# Side-chain recognition between a nanobody and a DUF3768 protein

The target is a DUF3768 domain-containing protein from Rhodobacterales.

Target sequence: MTEAEHQARRIAEQNDQFRKHVLTGGPAGTPQGRIVMTRAVAEVGPTFQMEVTRAVMADETFTEDNDPYGDHTFGAVTVQGRKVWWKIDLYDLDYCWGSETPDDPSQTRRVLTVMFPSDY

Starting nanobody binder, numbered sequentially along the chain: QVQLVESGGALVQPGGSLRLSCAASGFIFKINDMSWYRQAPGKEREWVAAISALSGLTSYEDSVKGRFTISRDDARNTVYLQMNSLKPEDTAVYYCARGNFGTSSAYLYWGQGTQVTVSS

Predicted structure:
Amino acid sequence: MTEAEHQARRIAEQNDQFRKHVLTGGPAGTPQGRIVMTRAVAEVGPTFQMEVTRAVMADETFTEDNDPYGDHTFGAVTVQGRKVWWKIDLYDLDYCWGSETPDDPSQTRRVLTVMFPSDY
Amino acid sequence: QVQLVESGGALVQPGGSLRLSCAASGFIFKINDMSWYRQAPGKEREWVAAISALSGLTSYEDSVKGRFTISRDDARNTVYLQMNSLKPEDTAVYYCARGNFGTSSAYLYWGQGTQVTVSS
Repeated sequence: MTEAEHQARRIAEQNDQFRKHVLTGGPAGTPQGRIVMTRAVAEVGPTFQMEVTRAVMADETFTEDNDPYGDHTFGAVTVQGRKVWWKIDLYDLDYCWGSETPDDPSQTRRVLTVMFPSDY
Repeated sequence: QVQLVESGGALVQPGGSLRLSCAASGFIFKINDMSWYRQAPGKEREWVAAISALSGLTSYEDSVKGRFTISRDDARNTVYLQMNSLKPEDTAVYYCARGNFGTSSAYLYWGQGTQVTVSS
């Protein structure tokens, strides 16, 4: 297994820990970050916001089509009949640049973005 | 399968210009930040420029500011690097990368590179 593949697995595990605990922050040691929604997702209303967040937190569907490098940085769920995409970006501690050590959670901050495919 | 294919590298004289292209496939291009990196012989790979997915914000390494311009065409899944006023120290293999604005998760998704040589 290459170094890149080892790194992708570590990132996937950290992304899963972050995503599964995104509302509470999780126990000590959980990778830290933020959740954001596009305007279109947020404007549907608080019931949809909560349901989509729960669905994103629970998503374990990773295929070669949606997760080709096995790092769990993107996925899709369906909520109230609407397709929703989510992605995780890995930043430095100031959220300015991508992390130089993305598999070190002490030096990395994550942004989980929830969006409709049509938002872009 | 994710693919990044760089093209446009050439041998040019100092002061010349080149435009590099990077064709992307296998992921949803329009929601991903894109970057250019370069690696000169015997040196570490270094970041050159980045362009964000949402805002179109760009950023550049200090030595290329004012000379290089990164751009993207989401309809064609392509990122570009316009390089003007080329100098011998710009000689390197140039790589595009899918990744966070500015750095490291780009290790997961590299192209094979295109050689730029600036020599009299």

All structures and binding effects described here are computed predictions, not experimental measurements.

## Design 1: p.Thr103Lys

Thr103, in the binder's CDR3 loop, only grazes target Gly98. With lysine in its place, predicted affinity is higher than for the starting nanobody, and this becomes the working design.

Lys103 lies against target Glu100. Binder Tyr109 also gains packing and a backbone hydrogen bond at target Pro68, while binder Trp47 leaves target Trp97. A longer, positive side chain plausibly suits the acidic neighbour, although no salt bridge appears.

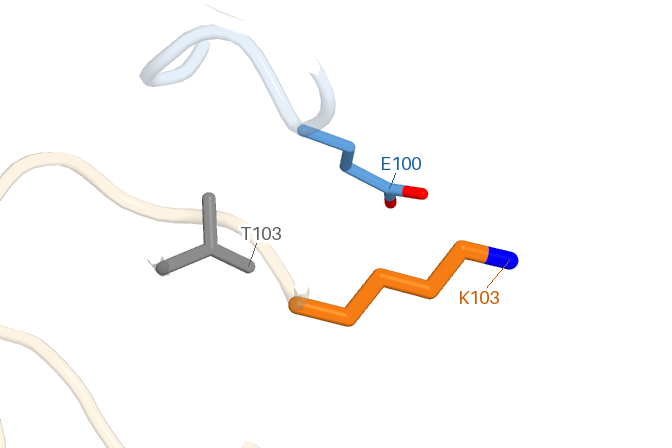
The p.Thr103Lys edit beside target Glu100, with the earlier binder laid onto the new pose, the old side chain gray, the new one orange and the target blue. The close-ups each come from a single predicted structure, whose polar contacts are dashed; some don't hold up in repeat predictions, and the text doesn't count them.

## Design 2: p.Ile28Thr

In CDR1, Ile28 rests against the aromatic rings of target Phe74 and Trp85. Predicted affinity decreases when it becomes threonine, so isoleucine stays.

Thr28 finds no lasting contact, and the binder shifts. New interactions include a salt bridge from binder Asp33 to target Lys87 and a hydrogen bond from binder Ser52 to target Asp89. However, binder Val2 leaves target Pro68 and Tyr69, and binder Lys30 loses its hydrogen bond to the backbone of target Pro117. The smaller, polar threonine probably fits the aromatic patch less well.

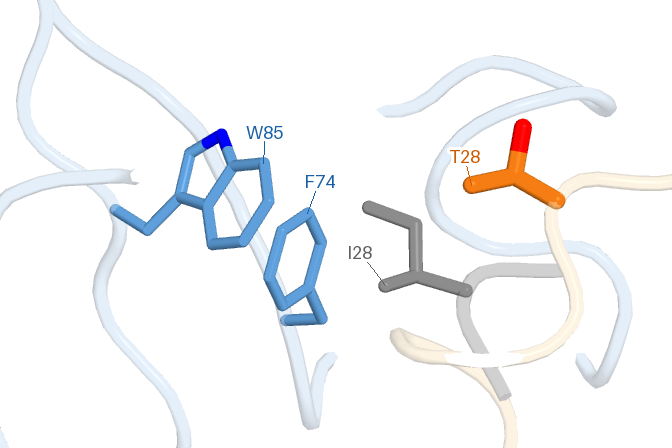
The p.Ile28Thr edit with target Phe74 and Trp85.

## Design 3: p.Arg98Lys

Arg98 of CDR3 leans on target Tyr69, forms a salt bridge with target Asp71 and hydrogen-bonds to target Thr73. Exchanging it for lysine gives lower predicted affinity than the working design, and the edit is dropped.

The variant cannot be placed reliably on the target. Positive charge alone appears insufficient: arginine's flat guanidinium group can engage several partners in a geometry that lysine's amine cannot copy.

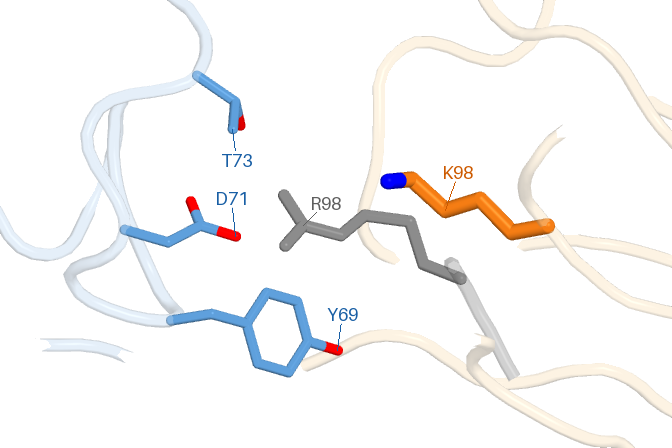
The p.Arg98Lys edit with target Tyr69, Asp71 and Thr73.

## Design 4: p.Ile28Phe

This edit puts an aromatic ring in CDR1, where Ile28 meets target Phe74 and Trp85. Predicted affinity decreases sharply, and the working design is unchanged.

No dependable binding arrangement emerges. Aromatic neighbours do not necessarily call for another ring, and the likely difficulty is that broad, flat phenylalanine does not fit the space isoleucine occupies.

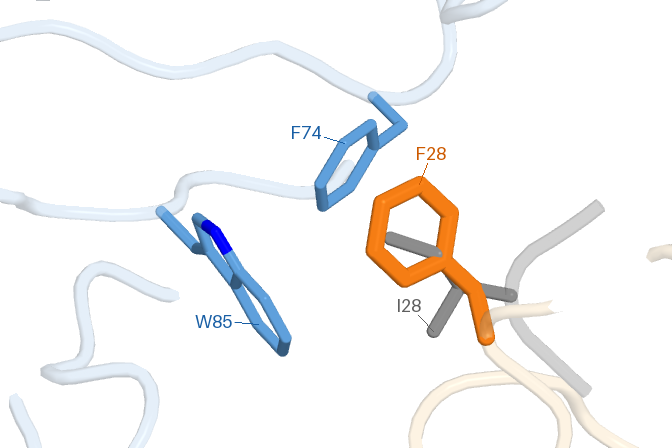
The p.Ile28Phe edit beside target Phe74 and Trp85.

## Design 5: p.Ser59Tyr

Ser59 in CDR2 contacts target Trp97 and is changed here to tyrosine. Relative to the working design, predicted affinity is lower, so serine is retained.

Tyr59 still meets target Trp97, and binder Trp47 regains its contact with the same residue. These contacts do not explain the decrease, but they show that more packing around a tryptophan need not improve a prediction.

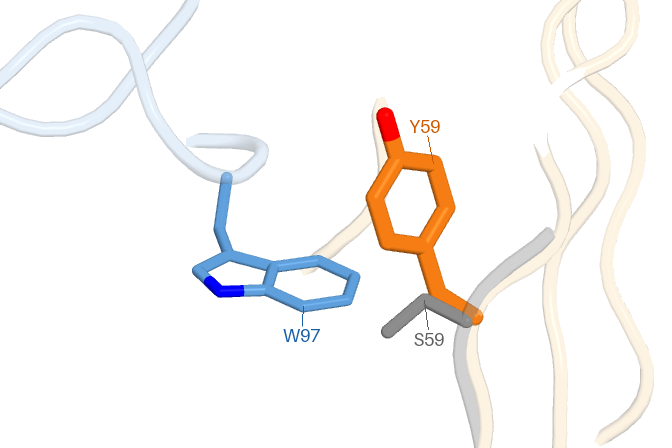
The p.Ser59Tyr edit beside target Trp97, with the earlier binder laid onto the new pose.

## Design 6: p.Phe101Gln

Glutamine replaces Phe101, a CDR3 residue that lies across target Trp97 and Gly98. The result is much lower predicted affinity, and phenylalanine stays.

The variant's position on the target is uncertain. A flexible polar amide is probably a poor substitute for a ring that can cover target surface, and perhaps support its own loop, without needing hydrogen-bond partners.

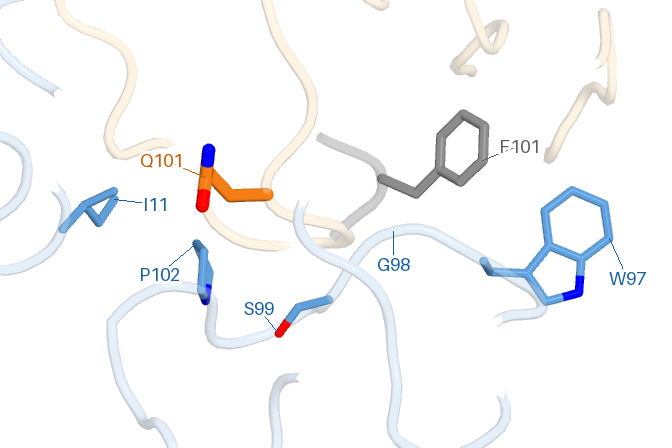
The p.Phe101Gln variant laid onto the earlier pose, near target Trp97, Gly98, Ser99 and Pro102.

## Design 7: p.Ser104Leu

Ser104 in CDR3 hydrogen-bonds to the backbone of target Glu100. When leucine takes its place, predicted affinity decreases, and the edit is not carried forward.

The modelled complex is too uncertain to assign new contacts. Leucine has no hydroxyl and needs more room, so either a lost hydrogen bond or crowding could account for the result.

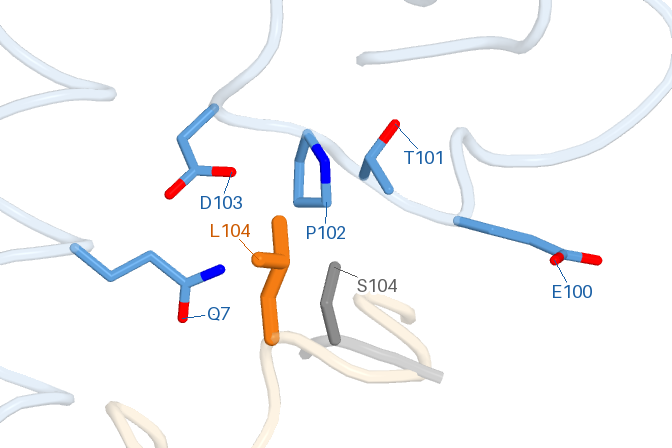
The p.Ser104Leu variant laid onto the earlier pose, near target Gln7 and Glu100 through Asp103.

## Design 8: p.Tyr109Phe

At the end of CDR3, Tyr109 sits against target Pro68 and Tyr69 and hydrogen-bonds to the Pro68 backbone. Changing it to phenylalanine removes only the hydroxyl. Predicted affinity increases greatly, and the working design now carries both Lys103 and Phe109.

Phe109 preserves both packing contacts without the hydrogen bond. Elsewhere, binder Phe101 trades target Trp97 for target Pro102. The ring seems to be what this site needs, and the hydroxyl's bond may not repay the cost of removing it from water. The adjustment at Phe101 could also contribute.

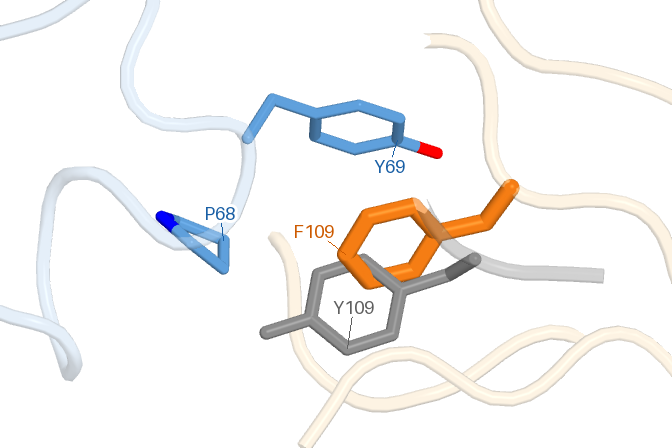
The p.Tyr109Phe edit with target Pro68 and Tyr69.

## Design 9: p.Ser105Arg

Ser105 of CDR3, which brushes target Gln7 and Pro102, becomes arginine. Predicted affinity is lower than for the updated working design, so serine remains.

Arg105 makes only a glancing contact with target Gln7. Its added length and charge find no new partner, suggesting that a small, neutral residue is easier to accommodate in this part of the loop.

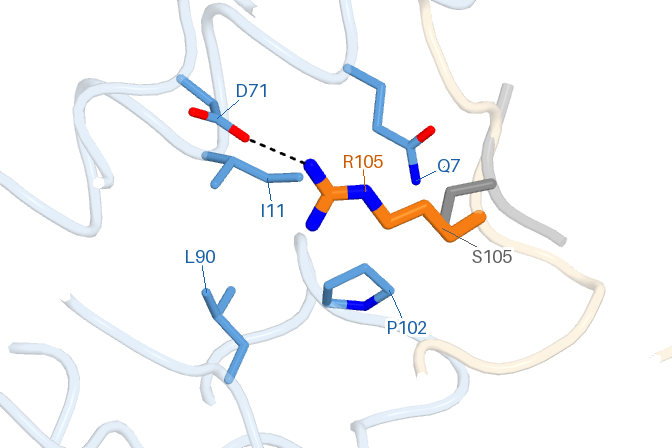
The p.Ser105Arg edit with target Gln7, Ile11, Asp71, Leu90 and Pro102.

## Design 10: p.Tyr107His

Histidine is substituted for Tyr107 in CDR3. The tyrosine contacts the target's helical Ala4, Gln7, Ala8 and Ile11 and its loop residues Tyr69 and Asp71. It also hydrogen-bonds to Asp71 and, through its backbone, to Gln7. Predicted affinity decreases steeply, and the edit is discarded.

His107 just reaches target Ala4, and binder Ala106 loses its backbone hydrogen bond to target Gln7. Binder Phe101 moves from target Pro102 to Trp97 and gains a backbone bond with target Gly98. The smaller, more polar ring apparently cannot span the target's helix and loop.

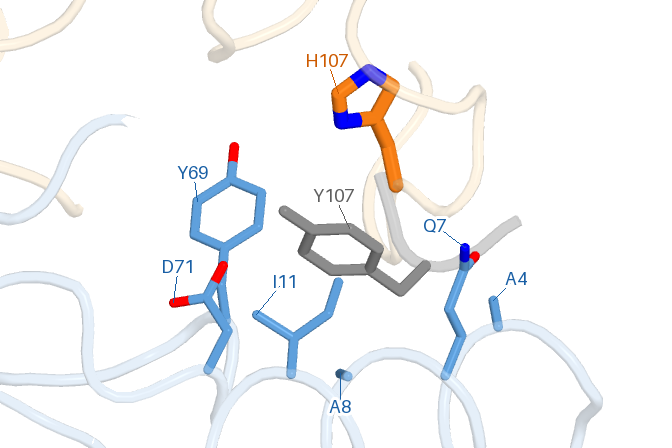
The p.Tyr107His edit with target Ala4, Gln7, Ala8, Ile11, Tyr69 and Asp71.

## Design 11: p.Ala106Phe

Ala106 in CDR3 uses its backbone to hydrogen-bond to target Gln7. With its methyl group enlarged to a phenylalanine side chain, predicted affinity is far lower. The working design keeps alanine.

No trustworthy pose is obtained. A backbone hydrogen bond requires the main chain to approach closely, and a larger side chain may obstruct that approach to the target helix.

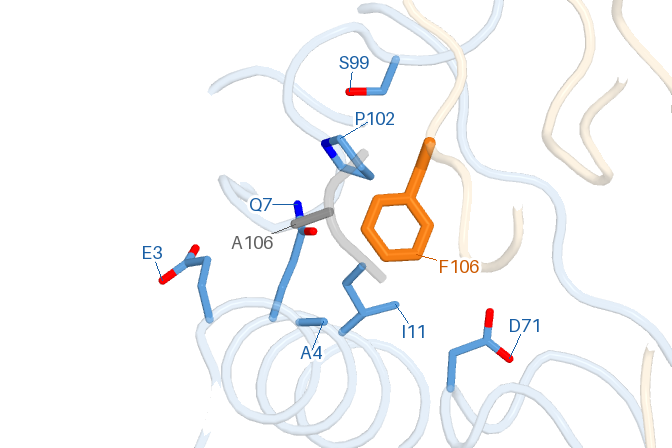
The p.Ala106Phe variant laid onto the earlier pose, with target residues including Ala4, Gln7 and Ile11.

## Design 12: p.Ala53Val

In CDR2, Ala53 lightly touches target Lys87 and Tyr120. Valine adds two methyl groups here. A large decrease in predicted affinity follows, and alanine is kept.

The binder has no well-defined placement, so the cause is uncertain. Branching may crowd the target or neighbouring binder residues, since light contact does not necessarily mean there is room to grow.

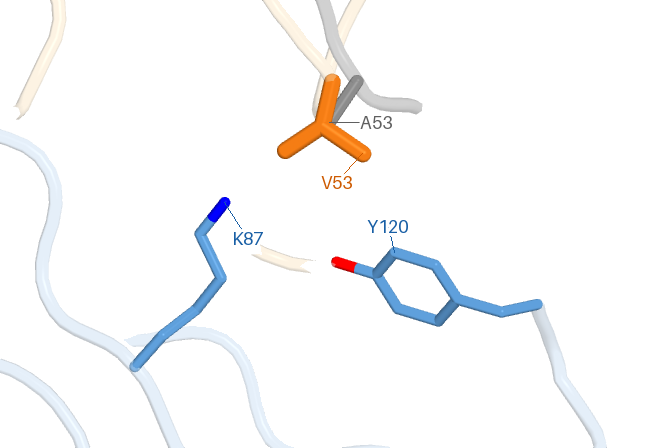
The p.Ala53Val edit beside target Lys87 and Tyr120.

## Design 13: p.Asn100Ser

Binder Asn100, in CDR3, skims target Trp97, Gly98 and Ser99. On shortening it to serine, predicted affinity is much lower, and the working design stands.

Ser100 makes faint contacts with target Leu90 and Gly98. Binder Phe101 switches from target Pro102 to Trp97, and the bond from binder Ala106 to target Gln7 disappears. These changes along the loop suggest that asparagine helps hold CDR3 in shape.

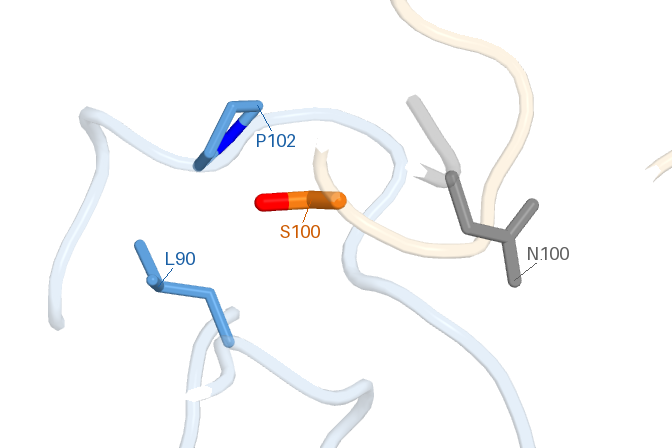
The p.Asn100Ser edit near target Leu90 and Pro102, with the earlier binder laid onto the new pose.

## Design 14: p.Ile28Leu

Ile28, the CDR1 residue against target Phe74 and Trp85, is exchanged for its isomer leucine. Predicted affinity decreases greatly, so the edit is set aside.

The variant has no reliable pose. Because size and hydrophobicity are nearly unchanged, shape is the likely cause. Isoleucine branches at the beta carbon, next to the backbone. Threonine shares this feature and costs less predicted affinity than leucine or phenylalanine, although the comparisons involve different working designs.

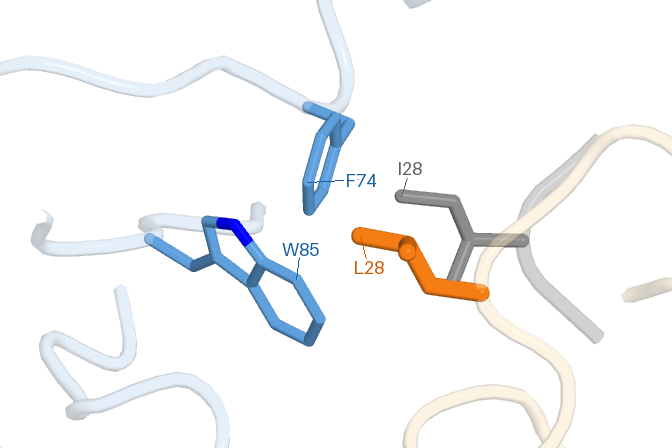
The p.Ile28Leu edit with target Phe74 and Trp85.

## Design 15: p.Ser105Glu

Glutamate brings a negative charge to CDR3 at Ser105, which lies in light contact with target Gln7 and Pro102. Against the working design, predicted affinity is far lower, and serine stays.

The binder shifts, Glu105 merely grazes target Ala4, and binder Ala106 loses its bond to target Gln7. Since long side chains of either charge are disfavoured, size or the burial of a charge may matter more than its sign.

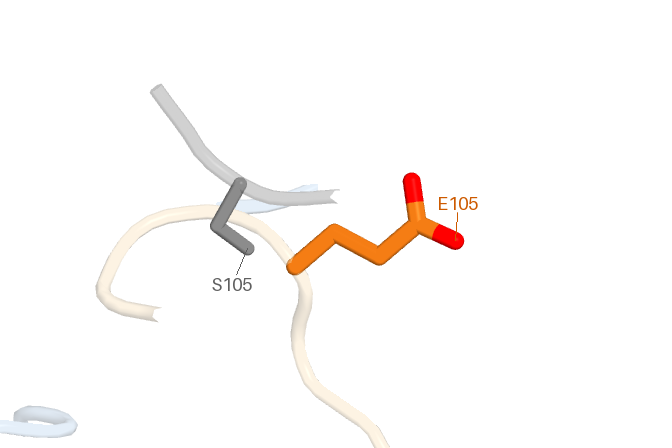
The p.Ser105Glu edit, with the earlier binder laid onto the new pose and no target residue near enough to draw.

## Design 16: p.Asn100Thr

This design places threonine in CDR3 at Asn100, whose contacts with target Trp97, Gly98 and Ser99 are marginal. Predicted affinity decreases sharply, and asparagine is retained.

Thr100 settles against target Leu90 and Gly98, while binder Phe101 gains contact with target Trp97 and a backbone bond to target Gly98. As with serine, however, Phe101 leaves target Pro102 and binder Ala106 loses its bond to target Gln7. The loop arrangement that asparagine supports seems more valuable than closer local packing.

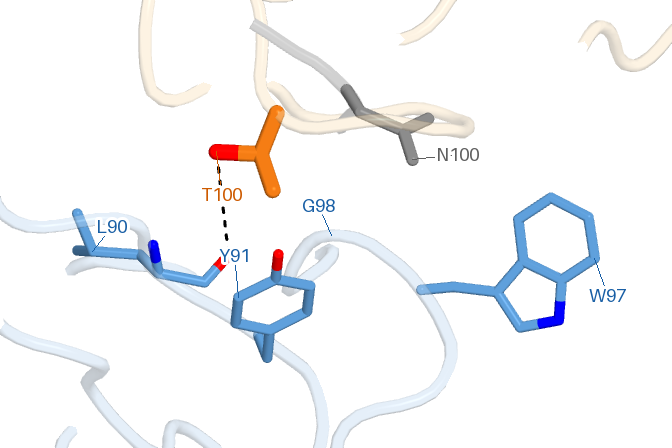
The p.Asn100Thr edit with target Leu90, Tyr91, Trp97 and Gly98.

## Design 17: p.Gly102Val

Binder Gly102, in the middle of CDR3, has no persistent contact with the target. With valine here, predicted affinity is much lower, and the edit is not adopted.

Val102 also lacks a stable partner, yet the binder moves and its Ala106 no longer bonds to target Gln7. Glycine permits tight turns and backbone angles that are difficult for other residues, and the loop may depend on that freedom.

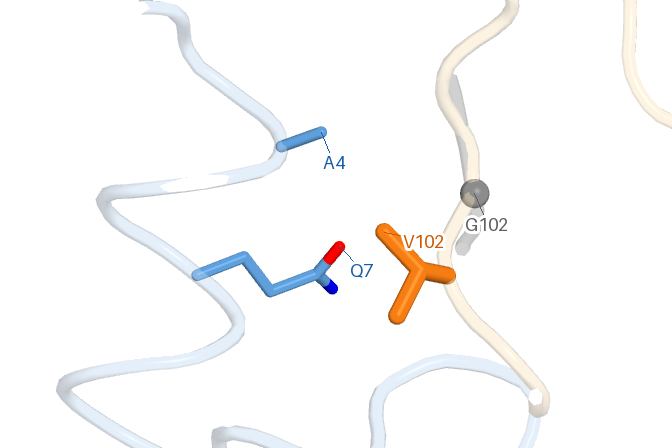
The p.Gly102Val edit near target Ala4 and Gln7, with the earlier binder laid onto the new pose.

## Design 18: p.Gly102Tyr

Tyrosine adds a ring and a hydroxyl to CDR3 at Gly102, which has no regular target partner. Predicted affinity decreases by a wide margin, leaving the working design as it is.

Tyr102 meets target Ile11, Leu90 and Pro102 and hydrogen-bonds to target Asp71. The binder repositions, gaining contacts that include a salt bridge from its Asp33 to target Lys87. Meanwhile, binder Val2 leaves target Pro68 and Tyr69, and binder Ile28 leaves target Phe74. The new interactions probably come at the expense of a better overall fit that glycine allows.

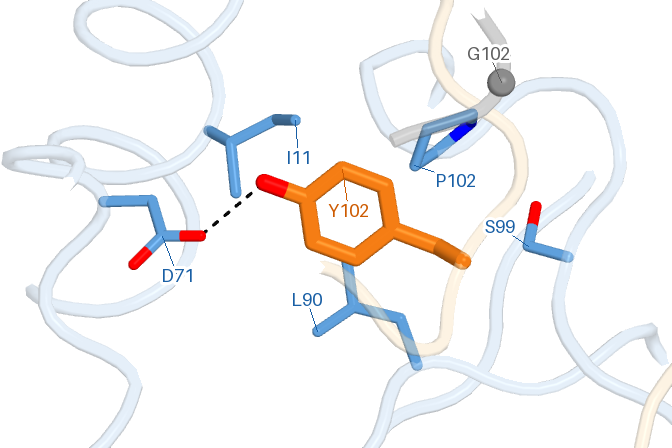
The p.Gly102Tyr edit among target Ile11, Asp71, Leu90, Ser99 and Pro102, with the earlier binder laid onto the new pose.

## Design 19: p.Ala106Val

Valine replaces Ala106, the CDR3 residue whose backbone bonds to target Gln7. Predicted affinity is lower, and alanine remains.

Val106 has only slight contact with target Gln7, and the hydrogen bond is gone. Together with the larger penalty for phenylalanine, this suggests that added bulk keeps the loop from seating against the helix.

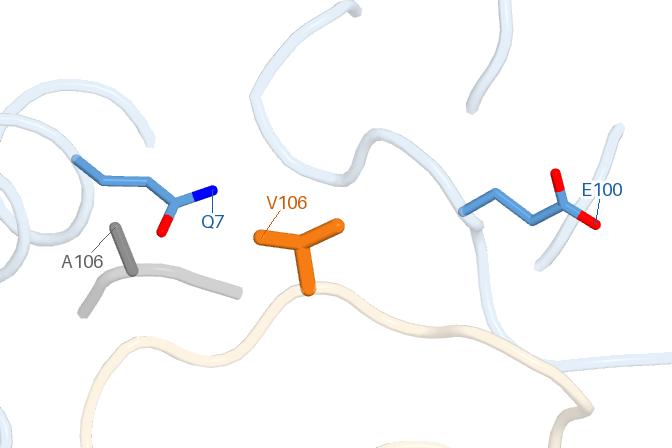
The p.Ala106Val edit near target Gln7 and Glu100, with the earlier binder laid onto the new pose.

## What the target wants from a binder

The best design overall is Design 8, which combines p.Thr103Lys and p.Tyr109Phe. Its predicted affinity is much higher than that of the starting nanobody, and its interface is modelled with moderate confidence.

Final sequence: QVQLVESGGALVQPGGSLRLSCAASGFIFKINDMSWYRQAPGKEREWVAAISALSGLTSYEDSVKGRFTISRDDARNTVYLQMNSLKPEDTAVYYCARGNFGKSSAYLFWGQGTQVTVSS

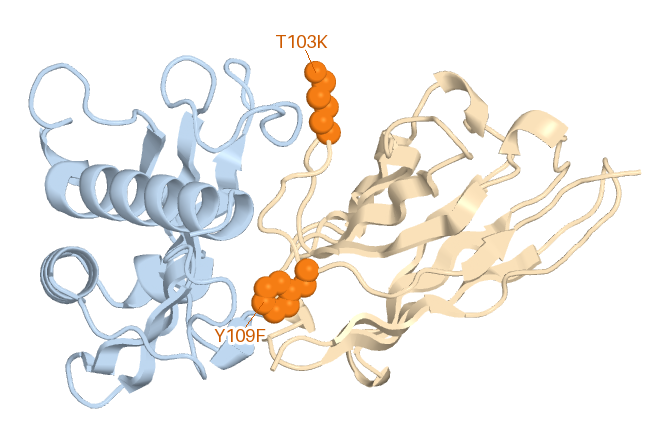
The whole final complex, with the target pale blue, the binder pale orange and the side chains from p.Thr103Lys and p.Tyr109Phe as orange spheres.

The predictions favor a CDR3 that combines aromatic packing with precisely placed polar groups. Binder Tyr107 spans the target's helix around Gln7 and its loop at Tyr69 and Asp71, while binder Arg98 engages target Tyr69, Asp71 and Thr73. Phenylalanine is preferred at binder position 109, against target Pro68 and Tyr69, and at position 101, against target Ser99 and Pro102. Lysine is preferred to threonine at binder position 103, although its contact with target Glu100 is not evident in the final model.

In CDR1, the predictions favor the hydrophobic, beta-branched Ile28 against target Phe74 and Trp85. Binder Lys30 and Ile31 extend this patch to target Tyr120, though no edit tests them.

The predictions also favor keeping residues that seem to shape the binder's loops or let them approach closely: Ala53, Asn100, Gly102, Ser104, Ser105 and Ala106. They argue against enlarging the small residues among these, assuming that a similar side chain will serve equally well, or gaining contacts at the cost of the existing pose. Loss of the backbone hydrogen bond from binder Ala106 to target Gln7 is a recurring sign of lower predicted affinity.